Nanobody substitutions against rat cystatin-12

Target, cystatin-12 from Rattus norvegicus: KFIEIDKNEEEFAMSMEHVLFHFNENQNDDFAYKFLRVRRSLRKKYTQKYLVDLEMGRTLCGKYDEDIDNCPLQEGPGEKKVRCTYIVETRVWVTEFTILNSTCVQT

Starting nanobody, numbered sequentially along the chain: QLQLVESGGGLVQAGGSLRLSCTASGSRGSMGWFRQGPGKEREFVAYILRYIGNTYYADSVKGRFTISRDNAKNTLYLQMNSLKSEDTAVYYCAALQVRGNTAYNVWGKGTRVTVSS

Computed backbone of the complex, before any changes:
């Protein structure tokens, strides 16, 4: 059963970081996406499985540019946002992250 | 293919400072430093997230070590101050890489730090 957790918890922050990395490595858009906000932050009770529900927005930078976190969002006609829900198994002690499920919709 | 090259290790007296560098070639996510002391298991030292920017430190190094990055140079740094003999170890740079649905660390060969009394 999934329970609410603090989005600032280290293991959740690392899970969220991996989601951002995975999304950008695998999406077809030439522009990089960056974090907008967390909608839900959950963990399956007695496990290291995290539900990461977040919104991301398209930036002006390419997805292989070095400094995505400082890149401005596209606004107006170029604005594009997605909401994704990921289930991530997180093994912080060995710094491994596995996507078990993912669903994204444009918003 | 991601490659990581560490530098900056050496011999230093207790109380001294060293700055380690790690140059990355290739796509990667979050980066960090781990270390392995004589007869010990590899342990986490410090980590910096690529997209969120948060930094994390092992309790044993908080307040003494600072992780930072220079994105223009594709270089990760570890500033080590107030060094203790217990900090003697081989320091490994690590960076996350994605293969399929899993992200895992790619490791450098390490750089040796020896802290003398």
């Amino acid at each position: 059963k999934f329970i609410e957790i603090d989005k600032n918890e280290e293991e959740f922050a690392m899970s969220m970081e991996h989601v951002l990395f995975h999304f950008n490595e695998n999406q077809n858009d030439d522009f990089a996406y960056k974090f907008l906000r967390v909608r839900r932050s959950l963990r399956k009770k007695y496990t290291q499985k995290y539900l990461v529900d977040l919104e991301m927005g398209r930036t002006l930078c390419g997805k292989y540019d070095e400094d995505i976190d400082n890149c401005p969002l596209q606004e107006g006609p170029g604005e594009k946002k997605v909401r994704c829900t990921y289930i991530v198994e997180t093994r912080v002690w060995v710094t491994e992250f596995t996507i078990l499920n993912s669903t994204c919709v444009q918003t | 293919q991601l490659q990581l090259v560490e530098s900056g290790g050496g011999l230093v007296q207790a109380g001294g400072s060293l700055r380690l560098s790690c140059t990355a070639s290739g796509s990667r996510g979050s980066m960090g430093w781990f270390r392995q002391g004589p007869g010990k298991e590899r342990e986490f030292v410090a980590y910096i997230l690529r997209y969120i920017g948060n930094t994390y430190y092992a309790d044993s190094v908080k307040g003494r070590f600072t992780i930072s990055r220079d994105n223009a140079k594709n270089t990760l740094y570890l500033q080590m101050n107030s060094l203790k003999s217990e900090d003697t170890a081989v320091y490994y740079c690590a960076a996350l890489q994605v293969r399929g649905n899993t992200a895992y660390n790619v490791w450098g060969k390490g750089t040796r730090v020896t802290v003398s009394s």

All structures and binding effects described here are computed predictions rather than measurements.

1. R99G/A103S changes binder Arg99, which has no stable target contact, and Ala103, which lies against target His18 and Phe97 and pairs with the Phe97 backbone. The mutant is slightly favored by the calculation and becomes the parent sequence. Ser103 keeps those contacts and adds a hydrogen bond to target His18. Its small hydroxyl may explain the gain, although Gly99 could also contribute.

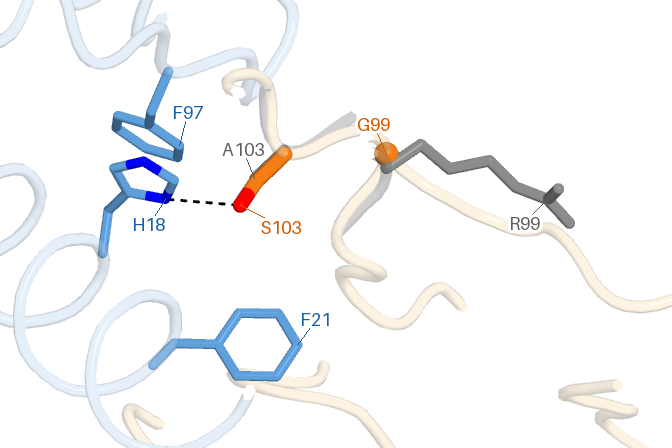
A103S and R99G near target His18, Phe21 and Phe97, with old side chains gray, new ones orange and target residues blue. Each close-up shows one of several predicted models, with close polar atoms joined by dashes; some don't hold up in repeat predictions, and the text doesn't count them.

2. I52L/Q97T/S103A alters Ile52, which rests on target Met16, Glu17 and Leu20, Gln97, which grazes target Phe21, and Ser103, the partner of target His18. The set is predicted to be neutral and is not kept. Leu52 additionally reaches target Phe35, while Ala103 loses His18, so small effects may cancel.

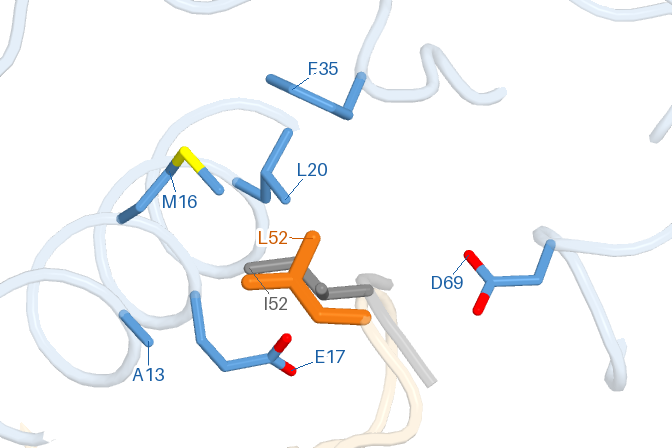
I52L beside target Met16, Glu17, Leu20 and Phe35.

3. I52L/S103A changes the same contacts with the target helix but leaves Gln97 alone. The modelled interaction is about as strong as before, and the parent sequence stays. Leu52 touches the same residues as isoleucine, suggesting that either isomer fits, and Ala103 retains only its backbone bond to target Phe97.

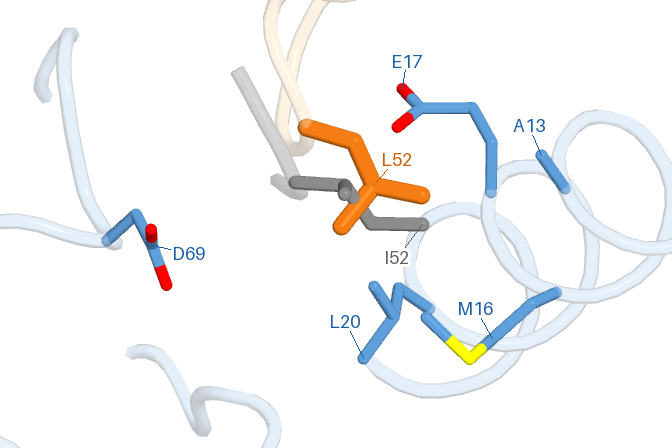
I52L with target Met16, Glu17 and Leu20.

4. L49R/V98W replaces Leu49, which sits against target Glu17, and Val98, which contacts target Phe21 and Glu25. This mutant is predicted to bind far worse and is dropped. Arg49 touches target Ala13 and Glu17 without forming a salt bridge, while Trp98 spreads over target His18, Phe21, His22, Phe97 and Ile99. Binder Ser27 loses its hydrogen bond to target Glu25, so the added bulk may shift the nanobody.

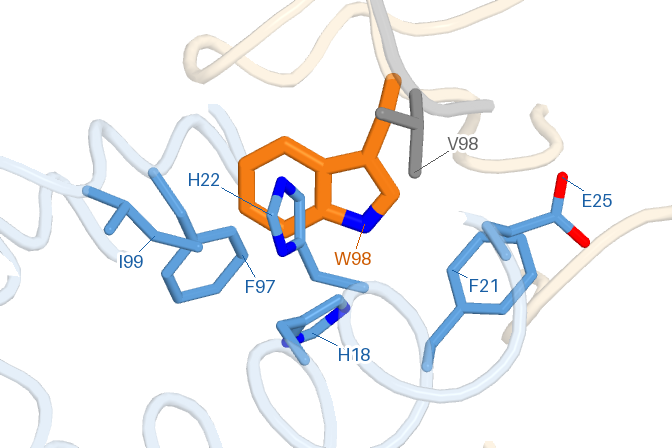
V98W among target His18, Phe21, His22, Glu25, Phe97 and Ile99.

5. Q97L/S103H exchanges Gln97, at the edge of target Phe21, and Ser103, which meets target His18 and Phe97. The pair comes out behind in the prediction and is not retained. His103 preserves both hydrogen bonds, but its packing moves off target Phe97 and onto Phe21 and His22. A ring may be too large between helix and strand, though Leu97, still only grazing the target, could share the cost.

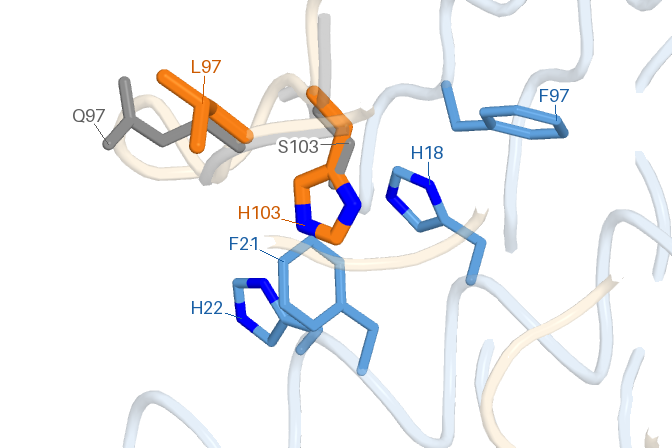
S103H and Q97L near target His18, Phe21, His22 and Phe97.

6. Y104R replaces a tyrosine that only brushes target Thr95 and Glu96. The substitution is predicted to be deleterious, so the parent sequence stands. Arg104 forms a salt bridge with target Glu96, but binder Arg28 loses its bridge to target Glu66, and binder Ser30 and Arg50 lose hydrogen bonds. These losses may outweigh the new charge pair.

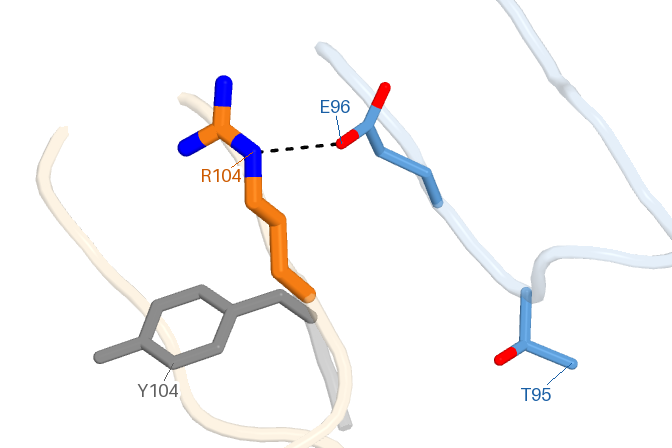
Y104R beside target Thr95 and Glu96.

7. R28T/I52L/S103A combines the substitutions of mutant 3 with removal of Arg28, the salt-bridge partner of target Glu66. The modelled interaction gets weaker, and the mutant is set aside. Thr28, short and uncharged, merely skims target Phe21. Since the other two substitutions are neutral together, the change at position 28 is the likely cause.

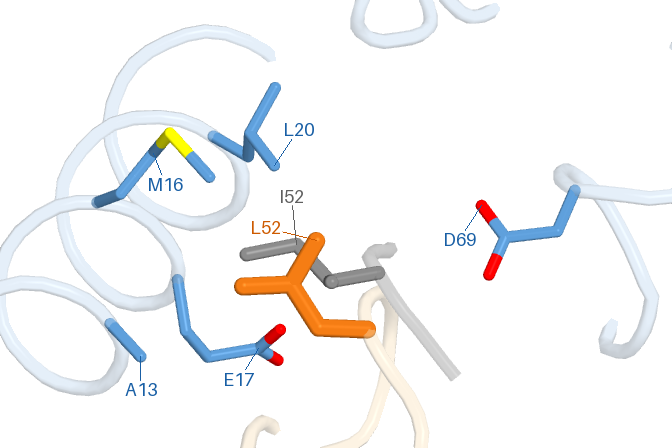
I52L with target Ala13, Met16, Glu17 and Leu20.

8. V98P/S103A changes Val98, lying on target Phe21 and Glu25, and Ser103, bonded to target His18. The calculation strongly disfavors the pair, and neither is kept. Pro98 holds only target Phe21, and Ala103 only its backbone bond. Alanine is tolerated in mutants 2 and 3, so suspicion falls on proline, whose constrained backbone may distort the loop.

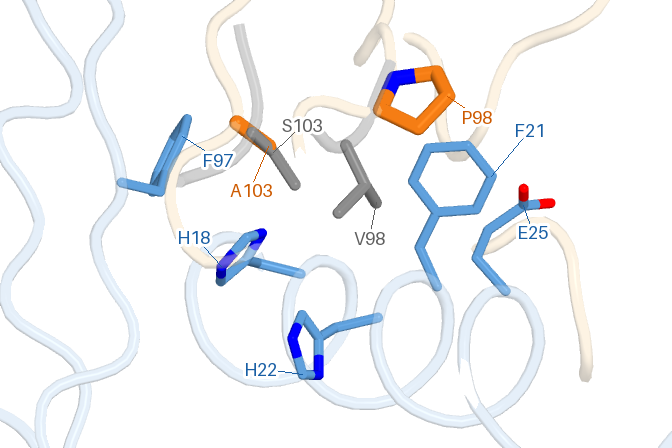
S103A and V98P near target His18, Phe21, Glu25 and Phe97.

9. I52L/L96N/N101D alters Ile52 on the target helix, Leu96 against target Phe21 and Phe97, and Asn101, which pairs with the backbone of target Ile99. The mutant is predicted to bind better and becomes the parent sequence. Leu52 contacts target Ala13, Met16 and Glu17, Asn96 hydrogen-bonds to the backbone of target Thr95, and Asp101 adds packing against target Ile99. A closer fit along the target strand is plausible, but no substitution can be credited alone.

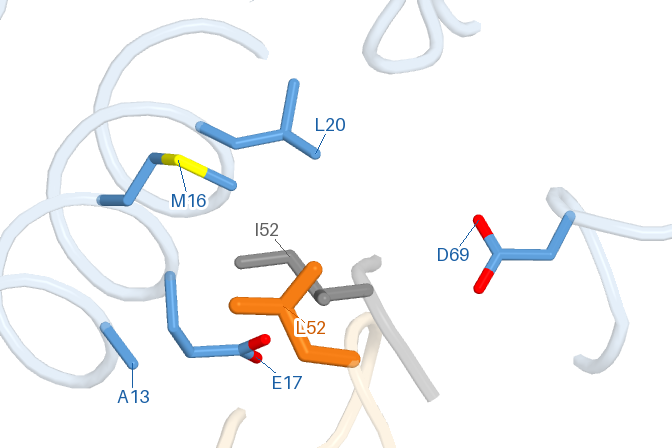
I52L next to target Ala13, Met16, Glu17 and Leu20.

10. D101L replaces the aspartate that lies against target Ile99 and pairs with its backbone. Predicted binding hardly changes, and Asp101 stays. Leu101 loses the packing but keeps the backbone bond, which probably matters more here than side-chain charge.

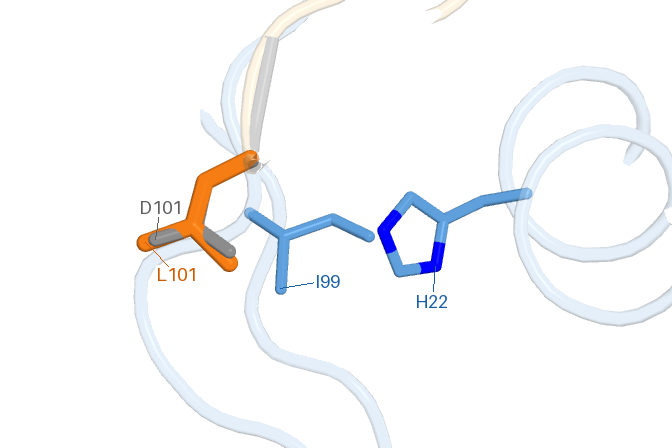
D101L near target His22 and Ile99.

11. N105I removes an amide that hydrogen-bonds to target Thr95 and the backbone of target Val94. The mutant comes out level in the prediction and is not adopted. Ile105 makes only glancing contact with that stretch. The lost bonds may be worth little because water can satisfy the same groups.

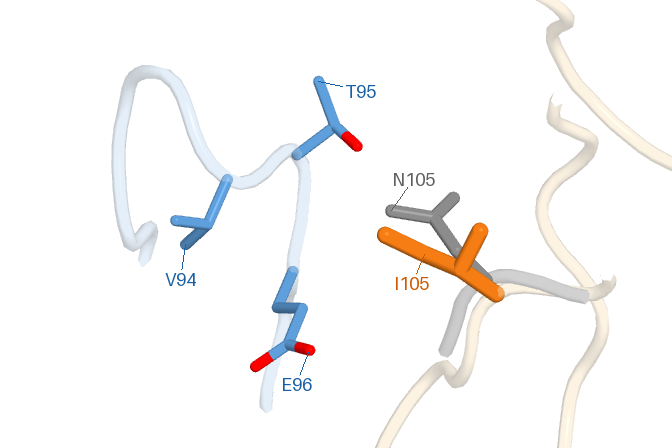
N105I beside target Val94, Thr95 and Glu96.

12. L52H/N96F/T102N changes Leu52 on target Ala13, Met16 and Glu17, Asn96 at the backbone of target Thr95, and Thr102, which grazes target Phe97 and Thr98. The modelled interaction gets much weaker, and the set is discarded. His52 hydrogen-bonds to target Glu17 and Asp69 but leaves Ala13 and Met16. Phe96 trades its hydrogen bond for packing on target Thr95 and Phe97, while Asn102 remains peripheral. Binder Asp101 also loses its backbone pairing, so both helix packing and strand alignment may suffer.

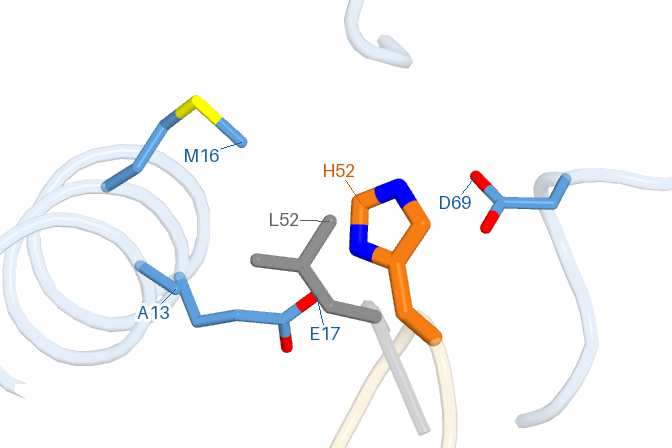
L52H among target Ala13, Met16, Glu17 and Asp69.

13. V98L/Y104R/N105L replaces Val98 on target Phe21, His22 and Glu25, Tyr104, now without a lasting contact, and Asn105, bonded to target Val94 and Thr95. It comes out slightly ahead in the prediction and becomes the parent sequence. Leu98 covers the same patch as valine, Arg104 bridges to target Glu96, and Leu105 rests on target Thr95. Y104R alone is disfavored in mutant 6, so either its value depends on the surrounding sequence or the leucines offset its cost.

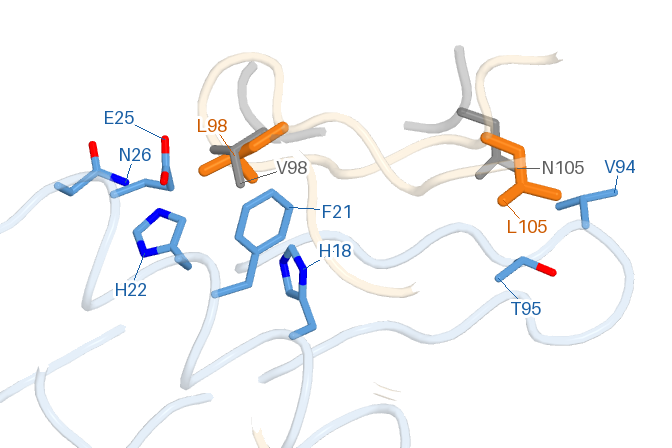
V98L and N105L with target Phe21, His22, Glu25, Val94 and Thr95.

14. R28Y/L98V/D101N alters Arg28, paired with target Glu66, Leu98 on the target helix, and Asp101, which now bonds to target His18, His22 and Ile99. The mutant is predicted to bind worse and is dropped. Tyr28 only brushes target Phe21, Val98 loses target Glu25, and Asn101 keeps just the backbone bond to target Ile99. Losing the arginine may matter, as in mutant 7, but all three positions give up contacts.

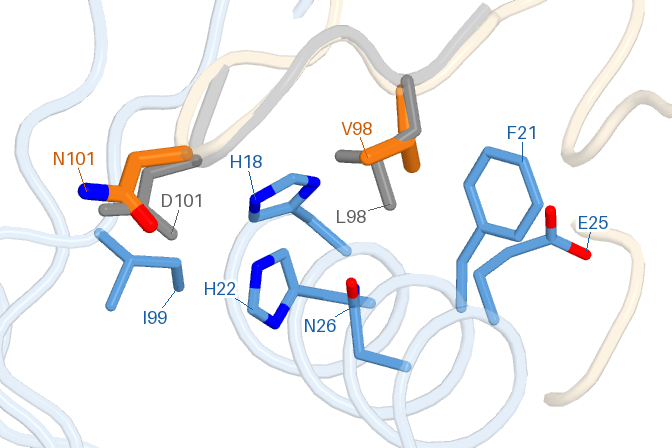
D101N and L98V near target His18, Phe21, His22, Glu25 and Ile99.

15. D101L is made again, this time where Asp101 has a hydrogen bond to target His22. It is predicted to be neutral, leaving the parent sequence unchanged. Leu101 lies against target His22 and Ile99 and retains its backbone bonds, so packing can apparently stand in for the polar contact.

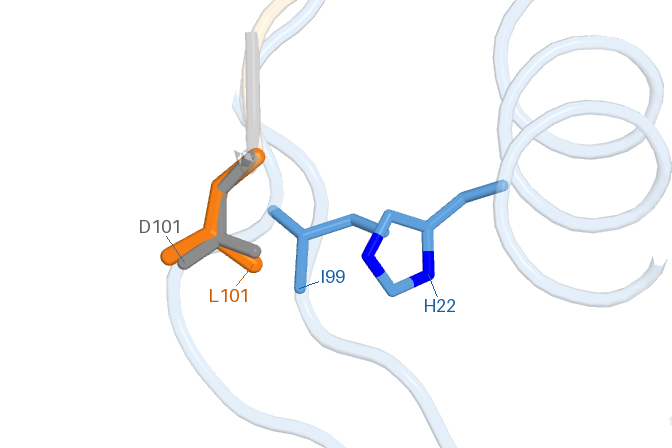
D101L beside target His22 and Ile99.

16. G53P replaces a glycine that has no persistent target contact. The substitution is predicted to be slightly beneficial and enters the parent sequence. Pro53 scarcely reaches target Asp69, so direct contacts do not explain the gain. Proline may instead stiffen the loop carrying binder residues 50 to 52.

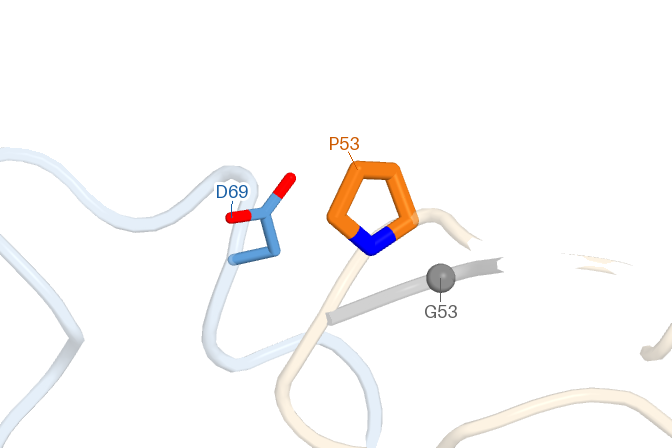
G53P near target Asp69.

17. S30G/N96Q/D101Y changes Ser30, lightly touching target Glu17, Asn96, bonded to the backbone of target Thr95, and Asp101, at target His22 and Ile99. The calculation shows no clear preference, and the parent sequence stays. Gly30 remains marginal, Gln96 keeps the hydrogen bond and reaches target Phe97, and Tyr101 lies on target His22 and Ile99. Preserved bonds to the target backbone may explain the tolerance.

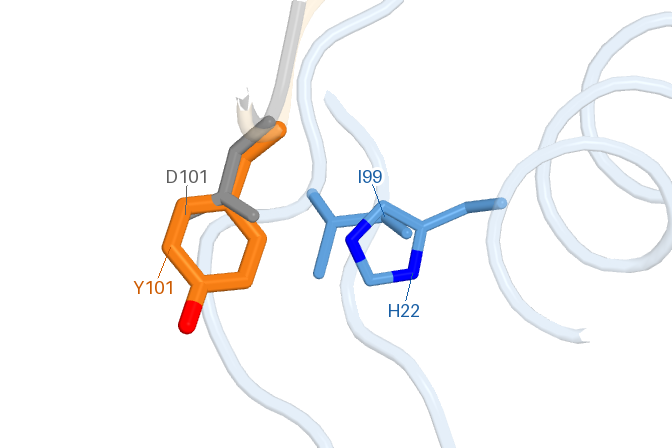
D101Y with target His22 and Ile99.

18. N54I/N96Q/G99E alters Asn54, which skims target Ala13, Asn96 at target Thr95, and Gly99, which has no regular partner. The mutant is predicted to bind about equally well and is not carried forward. Gln96 maintains the bond to the target backbone, while Ile54 and Glu99 engage the target no more than their predecessors, which probably explains the lack of change.

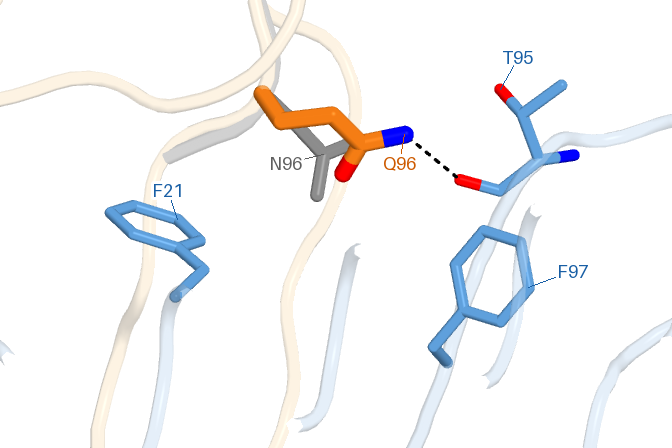
N96Q near target Phe21, Thr95 and Phe97.

The best design overall is mutant 16, which carries I52L/G53P/L96N/V98L/R99G/N101D/A103S/Y104R/N105L. It is predicted to bind far better than the starting nanobody, and its interface is modelled with confidence.

Final sequence: QLQLVESGGGLVQAGGSLRLSCTASGSRGSMGWFRQGPGKEREFVAYILRYLPNTYYADSVKGRFTISRDNAKNTLYLQMNSLKSEDTAVYYCAANQLGGDTSRLVWGKGTRVTVSS

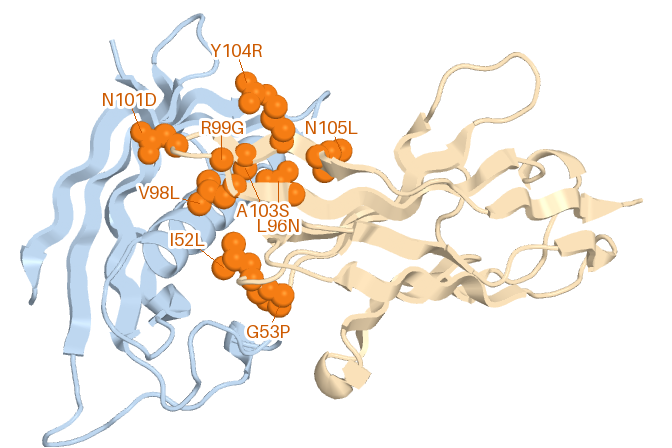
The final complex, with the target pale blue, the binder pale orange and side chains that differ from the start as orange spheres.

The predictions favor a binder that holds both the target helix around Glu17 and Phe21 and the target strand from Thr95 to Ile99. On the helix, the backbone of binder residues 50 to 52 hydrogen-bonds to target Glu17, with packing supplied by Tyr51, leucine or isoleucine at 52, and leucine or valine at 98. Proline at binder position 53 helps slightly, and binder Arg28 provides a positive charge for target Glu66.

Along the strand, the favored designs pair backbones through binder positions 101 and 103. Position 101 accepts varied side chains, whereas 103 appears to suit a small one, with serine also bonding to target His18. An amide at binder position 96 reaches the backbone of target Thr95, and binder Arg104 and Leu105 are favored only as part of a combination with Leu98.

The calculations argue against mutants that remove binder Arg28, put proline or tryptophan at 98, or introduce Arg49, His52, Phe96 or His103, although each of these is tested only alongside other substitutions. Extra local contacts often bring no predicted gain when existing ones are lost elsewhere.